# A nanobody on acylphosphatase: reading the interface

The target is acylphosphatase from Bacillaceae.

Target sequence: MVKTKLFVHGHVQGVGFRYYAQTKAIHRNIKGFAKNMDNGSVEIVAEGETRQLEAFIDDMKKGSPLAKVKDIEQTECSEEETFSAFDIRY

Starting nanobody: QVQLQESGGGLVQAGGSLRLSCAASGQTSSVELMGWFRQAPGKEREFVALIISINGNTYYADSVQGRFTISRDNAETTVYLQMNSLKPEDTAVYYCAALAPDPDDPGKSEYYWGQGTQVTVSS

Folding the sequences together gives this model.
Amino acid sequence: MVKTKLFVHGHVQGVGFRYYAQTKAIHRNIKGFAKNMDNGSVEIVAEGETRQLEAFIDDMKKGSPLAKVKDIEQTECSEEETFSAFDIRY
Amino acid sequence: QVQLQESGGGLVQAGGSLRLSCAASGQTSSVELMGWFRQAPGKEREFVALIISINGNTYYADSVQGRFTISRDNAETTVYLQMNSLKPEDTAVYYCAALAPDPDDPGKSEYYWGQGTQVTVSS
Repeated sequence: MVKTKLFVHGHVQGVGFRYYAQTKAIHRNIKGFAKNMDNGSVEIVAEGETRQLEAFIDDMKKGSPLAKVKDIEQTECSEEETFSAFDIRY
Repeated sequence: QVQLQESGGGLVQAGGSLRLSCAASGQTSSVELMGWFRQAPGKEREFVALIISINGNTYYADSVQGRFTISRDNAETTVYLQMNSLKPEDTAVYYCAALAPDPDDPGKSEYYWGQGTQVTVSS
């Protein structure tokens, strides 16, 4: 199990992106959350098996139908929080 | 492949209601989500509402929250958009969309779109 943090930049708020992320996370057995940030990006904390996490990140690059994903910043997630689901946080 | 057919659009006075339907056909058992988007003249298409197939959760754009309700039939092949308290700014072509696996690459998903149904709200 690997945990990572993503910041998804572009036109990604108000376009159903967090819910798209949740759908993909469920299908790939990814836990964590998606949260809109004040700067217009979407923060995603994702925990799962390495191969599934790589596929999930590729899904985020595609985005929801109206999202325009410009860039994805990926960082190591050192937080010890564990997740039982993929949630939408506010 | 998934095919989508919208219906239920029309002309209505402000404060009125309409119910849109979107019937899905083809490979519908693999649909991951369905939803509604709209495009007003001279504007970009925008998100309205969606429902996630696996858990039934629904989500709405802020502009329609509390006025519109997305639902689906028992077979989960038709989704509905109940639009109440309609305003002139709701005037748009409403599109149904579905997310489903790409038949050429099942590890990837693609969006399928209907042709749209016109909703016109007069004052």

Every structure and every binding effect described here was computed; none was measured at a bench.

## CDR3 and the tip of CDR2

The first variant carried three swaps in CDR3: L99F, G107A and Y111H. Residues are counted straight along each chain as shown. In the parent, here the starting design, the binder's L99 packed on the target's Y20, G107 only brushed the target's R28, and Y111 lay against the target's Y20, S64 and P65. The variant is expected to be a much weaker binder, so the parent stayed. The model found no dependable placement for the new side chains. One plausible factor is that histidine offers a smaller, more polar ring than tyrosine for that packing.

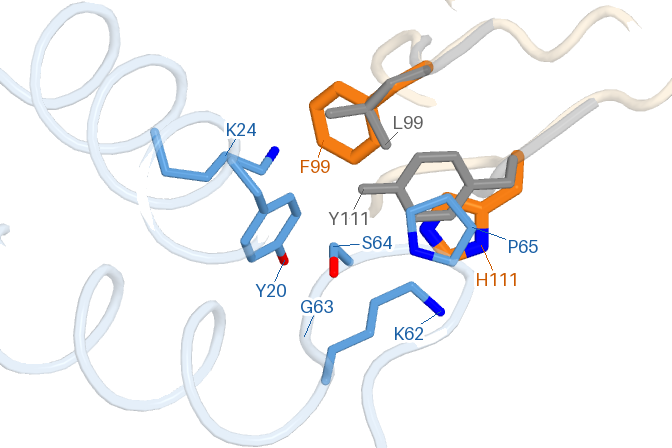
Close-up of Y111H and L99F laid onto the parent's pose, with the old side chains gray, the new ones orange and the target's Y20, S64 and P65 in blue. Each close-up shows one of several predicted models, with close polar atoms joined by dashes; a bond that most other predictions lack is treated as absent in the text.

Next came two CDR2 swaps, I54R and N57T. The binder's I54 packed on the target's I26, while N57 made only glancing contact with the target's Q22. Predicted affinity decreased, and the parent was kept. No trustworthy new contacts emerged. Arginine probably suited the spot poorly because it put a charge where a greasy side chain had met I26.

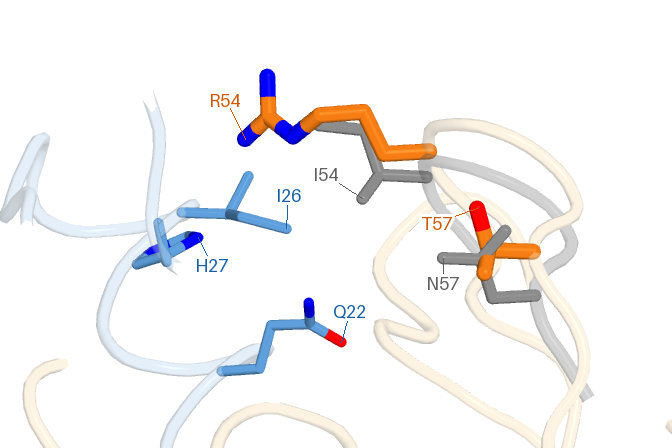
Close-up of I54R and N57T near the target's Q22, I26 and H27.

## Y59 and its neighbors

Three loops changed at once in the next variant: E32M in CDR1, Y59F in CDR2 and L99P in CDR3. The binder's E32 packed on the target's T23 and H27 and formed a salt bridge with K24. Y59 packed on the target's Y19 and I88 and hydrogen-bonded to Q22, and L99 sat on Y20. The combination is predicted to be severely damaging, and it was dropped. Its pose was too uncertain to read, but methionine has no charge to offer K24 and phenylalanine no hydroxyl to offer Q22, which may have contributed.

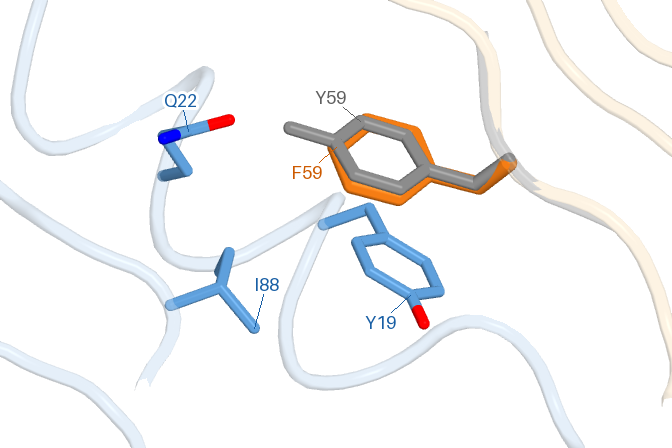
Close-up of Y59F laid onto the parent's pose, beside the target's Y19, Q22 and I88.

The following variant paired E32Q with Y59W, touching the same salt bridge to the target's K24 and the same tyrosine contacts with Y19, I88 and Q22. It is expected to be a far weaker binder than the parent, which stayed in place. Again the model gave no firm interface. Glutamine is close to glutamate in size but neutral, so a lost charge pairing with K24 is a reasonable suspicion; the share owed to tryptophan can't be separated.

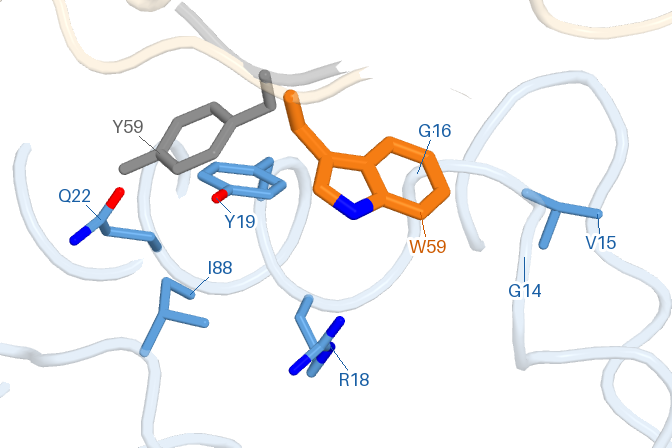
Close-up of Y59W among target residues including Y19, Q22 and I88.

Then Y59L was combined with E110L and Y111F. Y59 and Y111 had the contacts already described; the binder's E110 had no steady partner on the target. The trio is predicted to be damaging, and the parent carried on. With no reliable pose, the likeliest loss is at position 59, where leucine has neither the aromatic ring nor the hydroxyl of tyrosine.

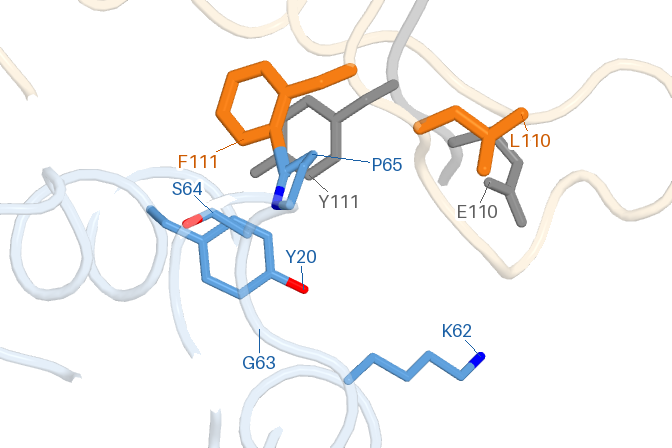
Close-up of Y111F and E110L near the target's Y20, K62, G63, S64 and P65.

Y111F appeared again, this time with I52E. The binder's I52 lightly touched the target's Y19, Q22 and T23, and Y111 packed on Y20, S64 and P65. Predicted affinity dropped sharply, so neither swap was carried forward. The new contacts couldn't be resolved. A full negative charge in place of isoleucine, with no evident positive partner among those neighbors, is one possible cause.

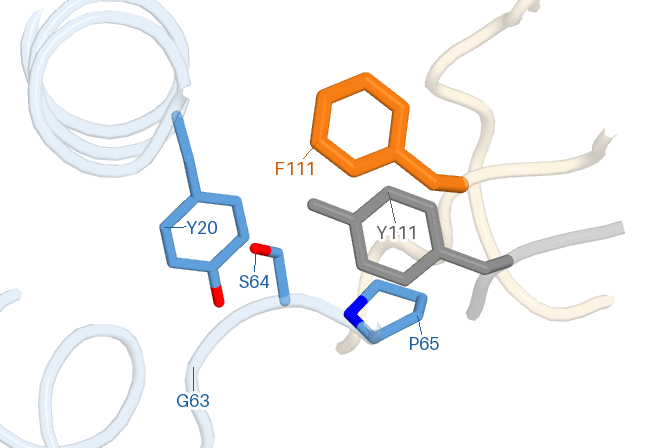
Close-up of Y111F beside the target's Y20, G63, S64 and P65.

The next variant held L50F, Y59W and S109V. In the parent, the binder's L50 packed on the target's Y19, Y59 shared that residue along with I88 and Q22, and S109 hydrogen-bonded to K24. This variant, too, is expected to be a weaker binder, and the parent remained. No settled arrangement was predicted. Valine has no hydroxyl with which to replace serine's hydrogen bond to K24, though the two larger aromatics may matter as well.

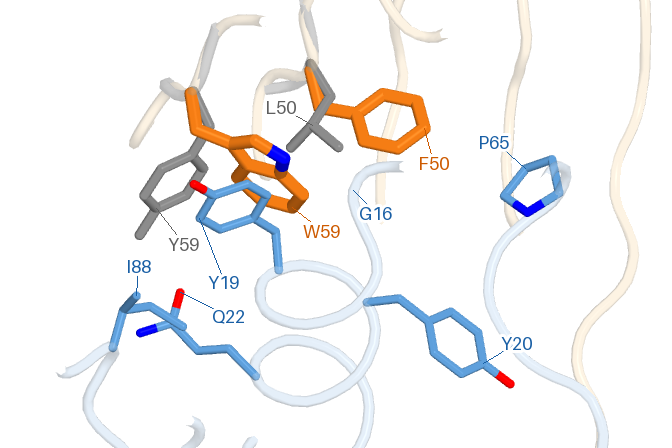
Close-up of Y59W and L50F laid onto the parent's pose, near target residues including Y19, Q22 and I88.

L50G, Y59T and L99I followed, reducing side-chain bulk at 50 and 59 and changing its shape at 99. The parent's residues there packed on the target's Y19, on Y19 and I88, and on Y20, respectively. The modelling judged the set damaging, and the parent was retained. No clear pose came back. Glycine and threonine simply present less surface to Y19, which probably thinned the packing.

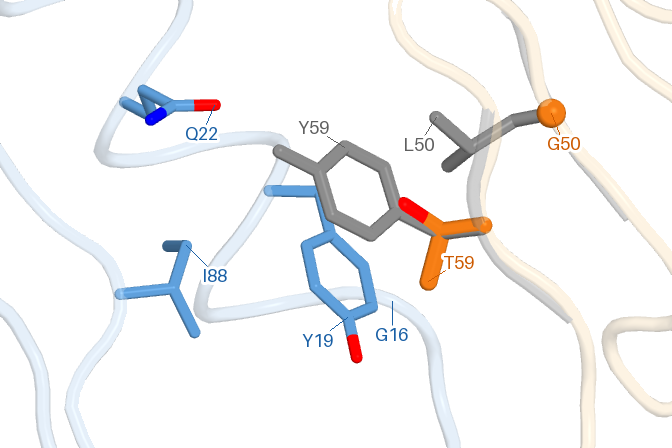
Close-up of Y59T and L50G laid onto the parent's pose, near the target's G16, Y19, Q22 and I88.

Another three-loop variant brought E32L, Y59K and L99F together. The first swap removed the partner of the target's K24, the second replaced the tyrosine on Y19, I88 and Q22, and the third altered the contact with Y20. Predicted affinity decreased by a large margin; the parent held. The interface couldn't be modelled with confidence. Lysine's lack of an aromatic ring may have cost packing at 59, but the swaps were never separated.

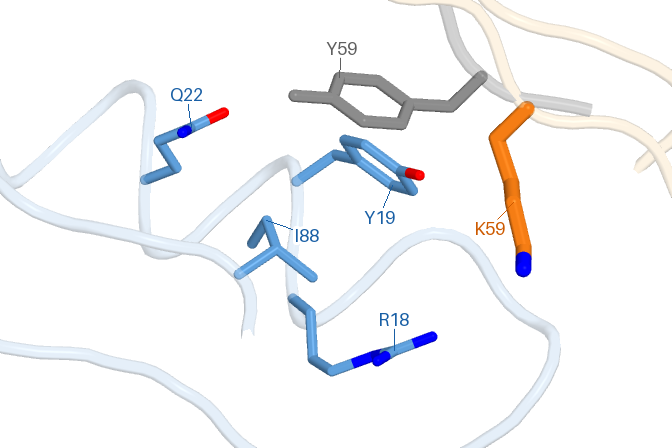
Close-up of Y59K near the target's R18, Y19, Q22 and I88.

## The hydrophobic contacts and the R28 corner

L50Y, L99F and Y111L rearranged the binder's greasy and aromatic contacts: L50 on the target's Y19, L99 on Y20, and Y111 on Y20, S64 and P65. The result is predicted to be strongly damaging, and the parent was unchanged. The model gave no dependable contacts. At 111, leucine lost the aromatic ring, a likely handicap against Y20 and P65.

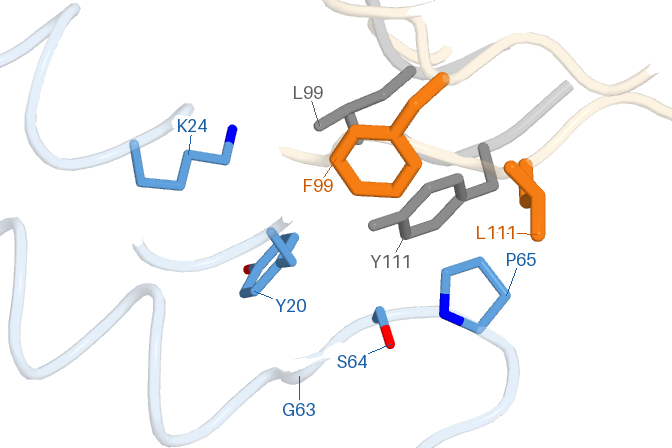
Close-up of Y111L and L99F near the target's Y20, K24, G63, S64 and P65.

I54R returned with N55D and G107T. The binder's I54 packed on the target's I26, N55 grazed that same residue, and G107 grazed R28. This is expected to be a much weaker binder, so the parent stayed. Nothing certain can be said about the new contacts, but two charged side chains near I26 probably served it less well than isoleucine had.

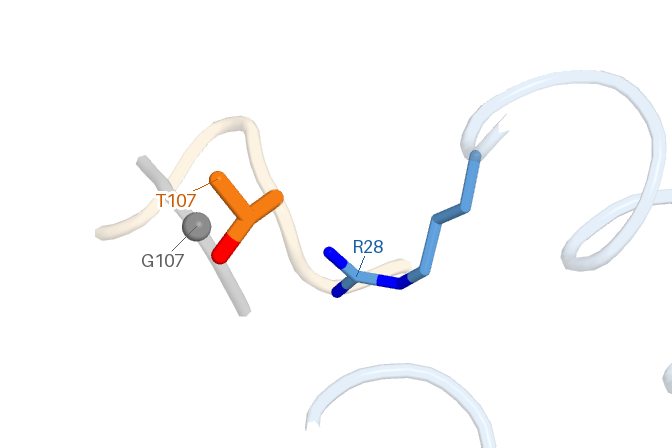
Close-up of G107T beside the target's R28.

The next variant joined L33M in CDR1 to G107D in CDR3. The binder's L33 packed on the target's T23; G107 still made only slight contact with R28. The pair is predicted to be advantageous, and both swaps entered the parent. M33 kept its hold on T23, while D107 formed a salt bridge with R28 and a hydrogen bond to it through its own backbone. Elsewhere, Y111 gained packing on the target's K62 and a side-chain hydrogen bond to the backbone of G63, and S109 gained a backbone hydrogen bond to K62. Opposite charges at 107 and R28 offer a sensible explanation, though L33M came along too.

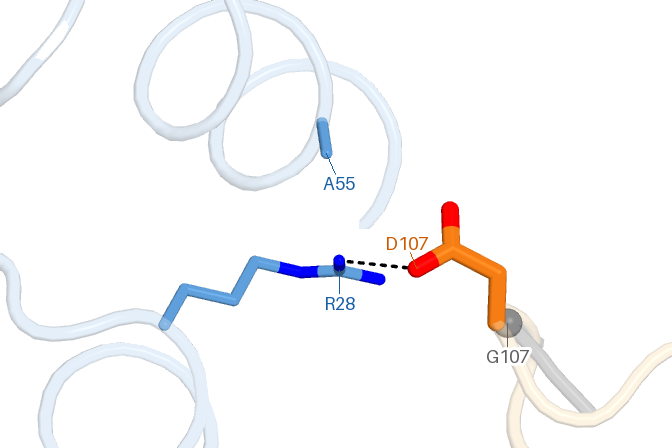
Close-up of G107D beside the target's R28 and A55.

From this new parent, M33L restored the original leucine, D107T replaced the aspartate, and Y111H changed the tyrosine that now touched the target's Y20, K62, S64, P65 and the backbone of G63. Predicted affinity fell steeply, and the parent stood. This time the contacts were readable. L33 still packed on T23, but T107 had no steady partner, and H111 kept only S64 and P65. The binder's W113 picked up packing on L66. Neutral threonine can't replace aspartate's salt bridge with R28, which probably explains part of the loss.

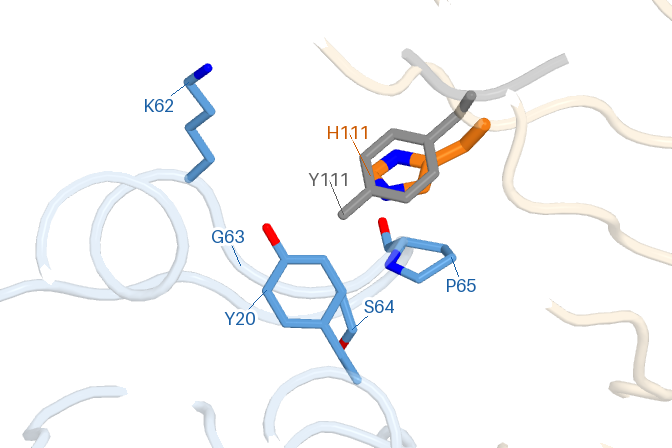
Close-up of Y111H near the target's Y20, K62, G63, S64 and P65.

## Y111 and the CDR2 face

E32L, I52Y and Y111W came next. The binder's E32 had a salt bridge with the target's K24, I52 packed on Q22, and Y111 kept its broad set of contacts around K62 and P65. The variant is expected to bind far more weakly, and the parent went forward untouched. The predicted pose was unreliable. Tryptophan keeps an aromatic surface but lacks the hydroxyl that reached G63, a possible contributor.

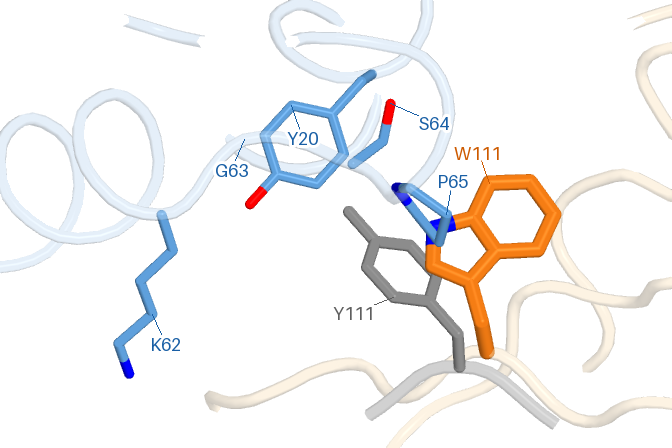
Close-up of Y111W near the target's Y20, K62, G63, S64 and P65.

L50S and Y59W then changed two binder residues that both packed on the target's Y19. Together they are predicted to be highly damaging, and the parent was kept. No firm contacts replaced the old ones. Serine is smaller and more polar than leucine, so weaker packing on Y19 seems likely.

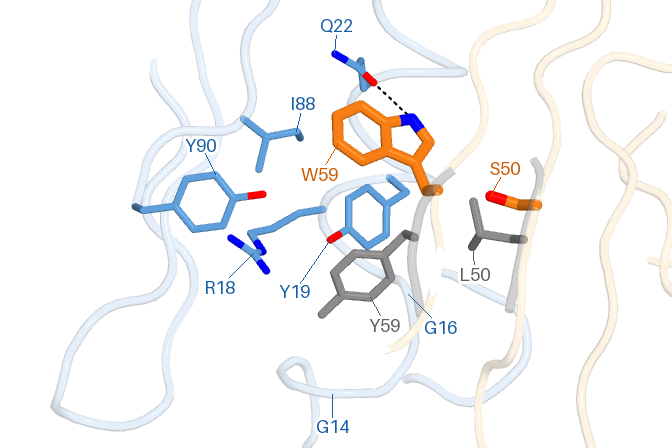
Close-up of Y59W and L50S near target residues including Y19, Q22, I88 and Y90.

T58S was paired with Y111E. The binder's T58 had no steady contact with the target, whereas Y111 packed on Y20, K62, S64 and P65 and bonded to the backbone of G63. Predicted affinity decreased greatly, leaving the parent as it was. No confident interface formed. Glutamate might have been drawn to K62, but it has no aromatic ring for the packing, and that loss probably weighed more.

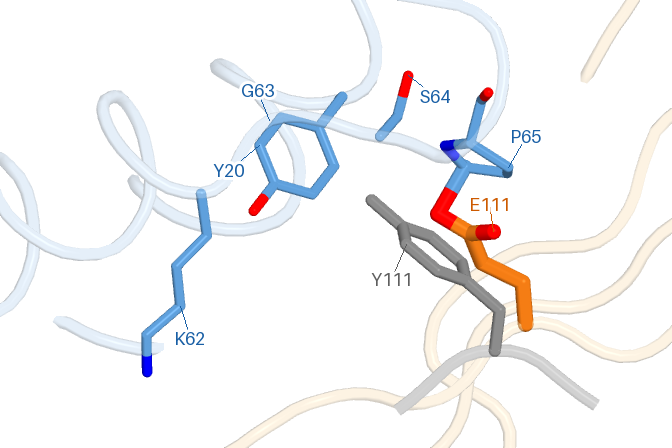
Close-up of Y111E near the target's Y20, K62, G63, S64 and P65.

## CDR1, CDR3 and the target's lysines

The next variant combined E32L, P101L and K108E. The binder's E32 held its salt bridge with the target's K24; P101 and K108 had no steady contacts. It is expected to be a much stronger binder, and all three swaps joined the parent. L32 packed on T23, L101 on H27, and E108 formed a salt bridge with K62. M33 also reached Y20, and Y59 packed on Q22. In exchange, the binder lost E110's salt bridge and S109's backbone hydrogen bond, both to K62, and F37's packing on P65. Turning a positive residue negative opposite K62 probably helped, but the three effects weren't isolated.

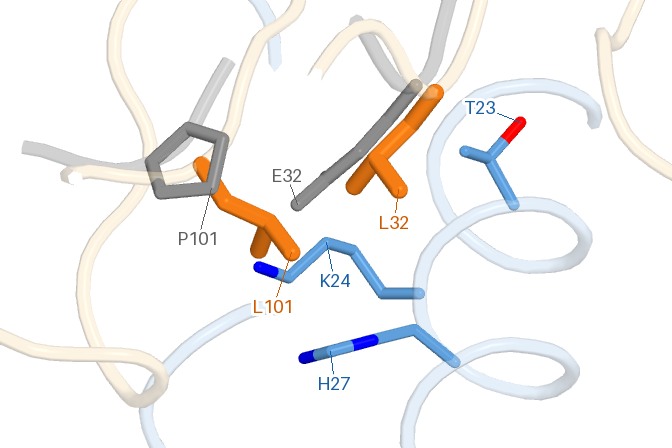
Close-up of E32L and P101L near the target's T23, K24 and H27.

Y59K and S109G were then tried on that parent. The binder's Y59 packed on the target's Y19, Q22 and I88 and hydrogen-bonded to Q22; S109 hydrogen-bonded to K24. The variant is predicted to be severely damaging, so the parent survived. Its pose was unclear. Glycine has no side chain to keep the bond to K24, and lysine no aromatic ring for position 59; either could have contributed.

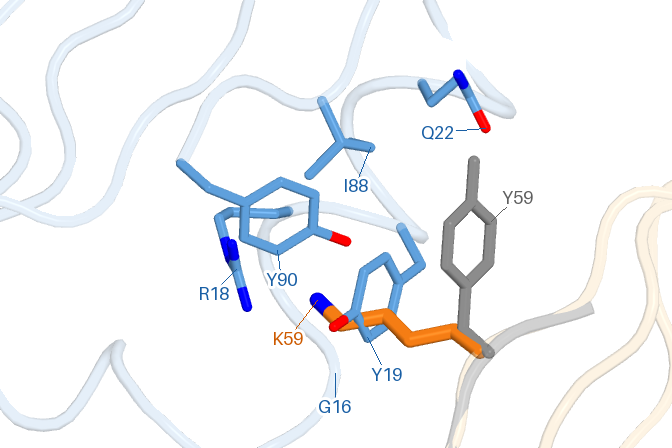
Close-up of Y59K laid onto the parent's pose, near target residues including Y19, Q22, I88 and Y90.

## The assembled complex

The best design overall was therefore the starting nanobody with E32L, L33M, P101L, G107D and K108E. It is predicted to bind far more strongly than the start, through an interface modelled with moderate confidence.

Final nanobody: QVQLQESGGGLVQAGGSLRLSCAASGQTSSVLMMGWFRQAPGKEREFVALIISINGNTYYADSVQGRFTISRDNAETTVYLQMNSLKPEDTAVYYCAALALDPDDPDESEYYWGQGTQVTVSS

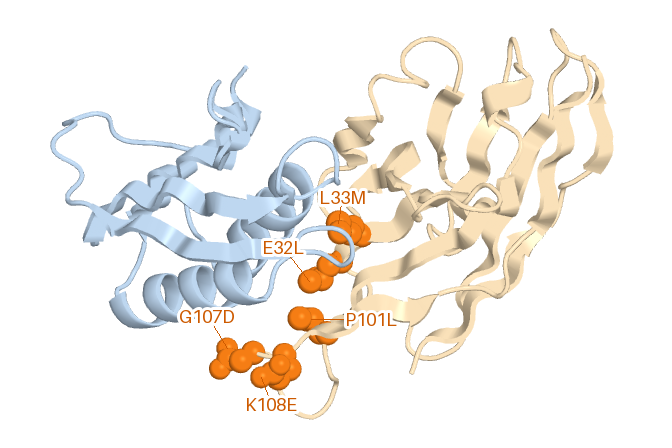
The whole final complex, with the target pale blue, the binder pale orange and the side chains that differ from the start shown as orange spheres.

## What this target wants from a binder

The predictions favor a greasy and aromatic core with acids placed opposite the target's basic residues. Y59 anchors CDR2 on the target's Y19, Q22 and I88; phenylalanine, tryptophan, leucine, threonine and lysine all lost there, though always alongside other swaps. Y111 likewise looks worth keeping against S64 and P65, since no replacement tried in any combination did better.

Leucine is favored at 50 and 99, facing Y19 and Y20, and isoleucine at 54, facing I26. Polar or charged replacements at 50 and 54 look unwise, but larger aromatics at 50 and 99 fared no better. Serine at 109 suits K24.

For charge, the predictions favor aspartate at 107, near R28 and R51, and glutamate at 108, near K62. Each arrived with other swaps, so their separate worth is unproven. Position 32 needs the most caution: leucine lost in two combinations and appeared in the strongest one, so its value may depend on its company.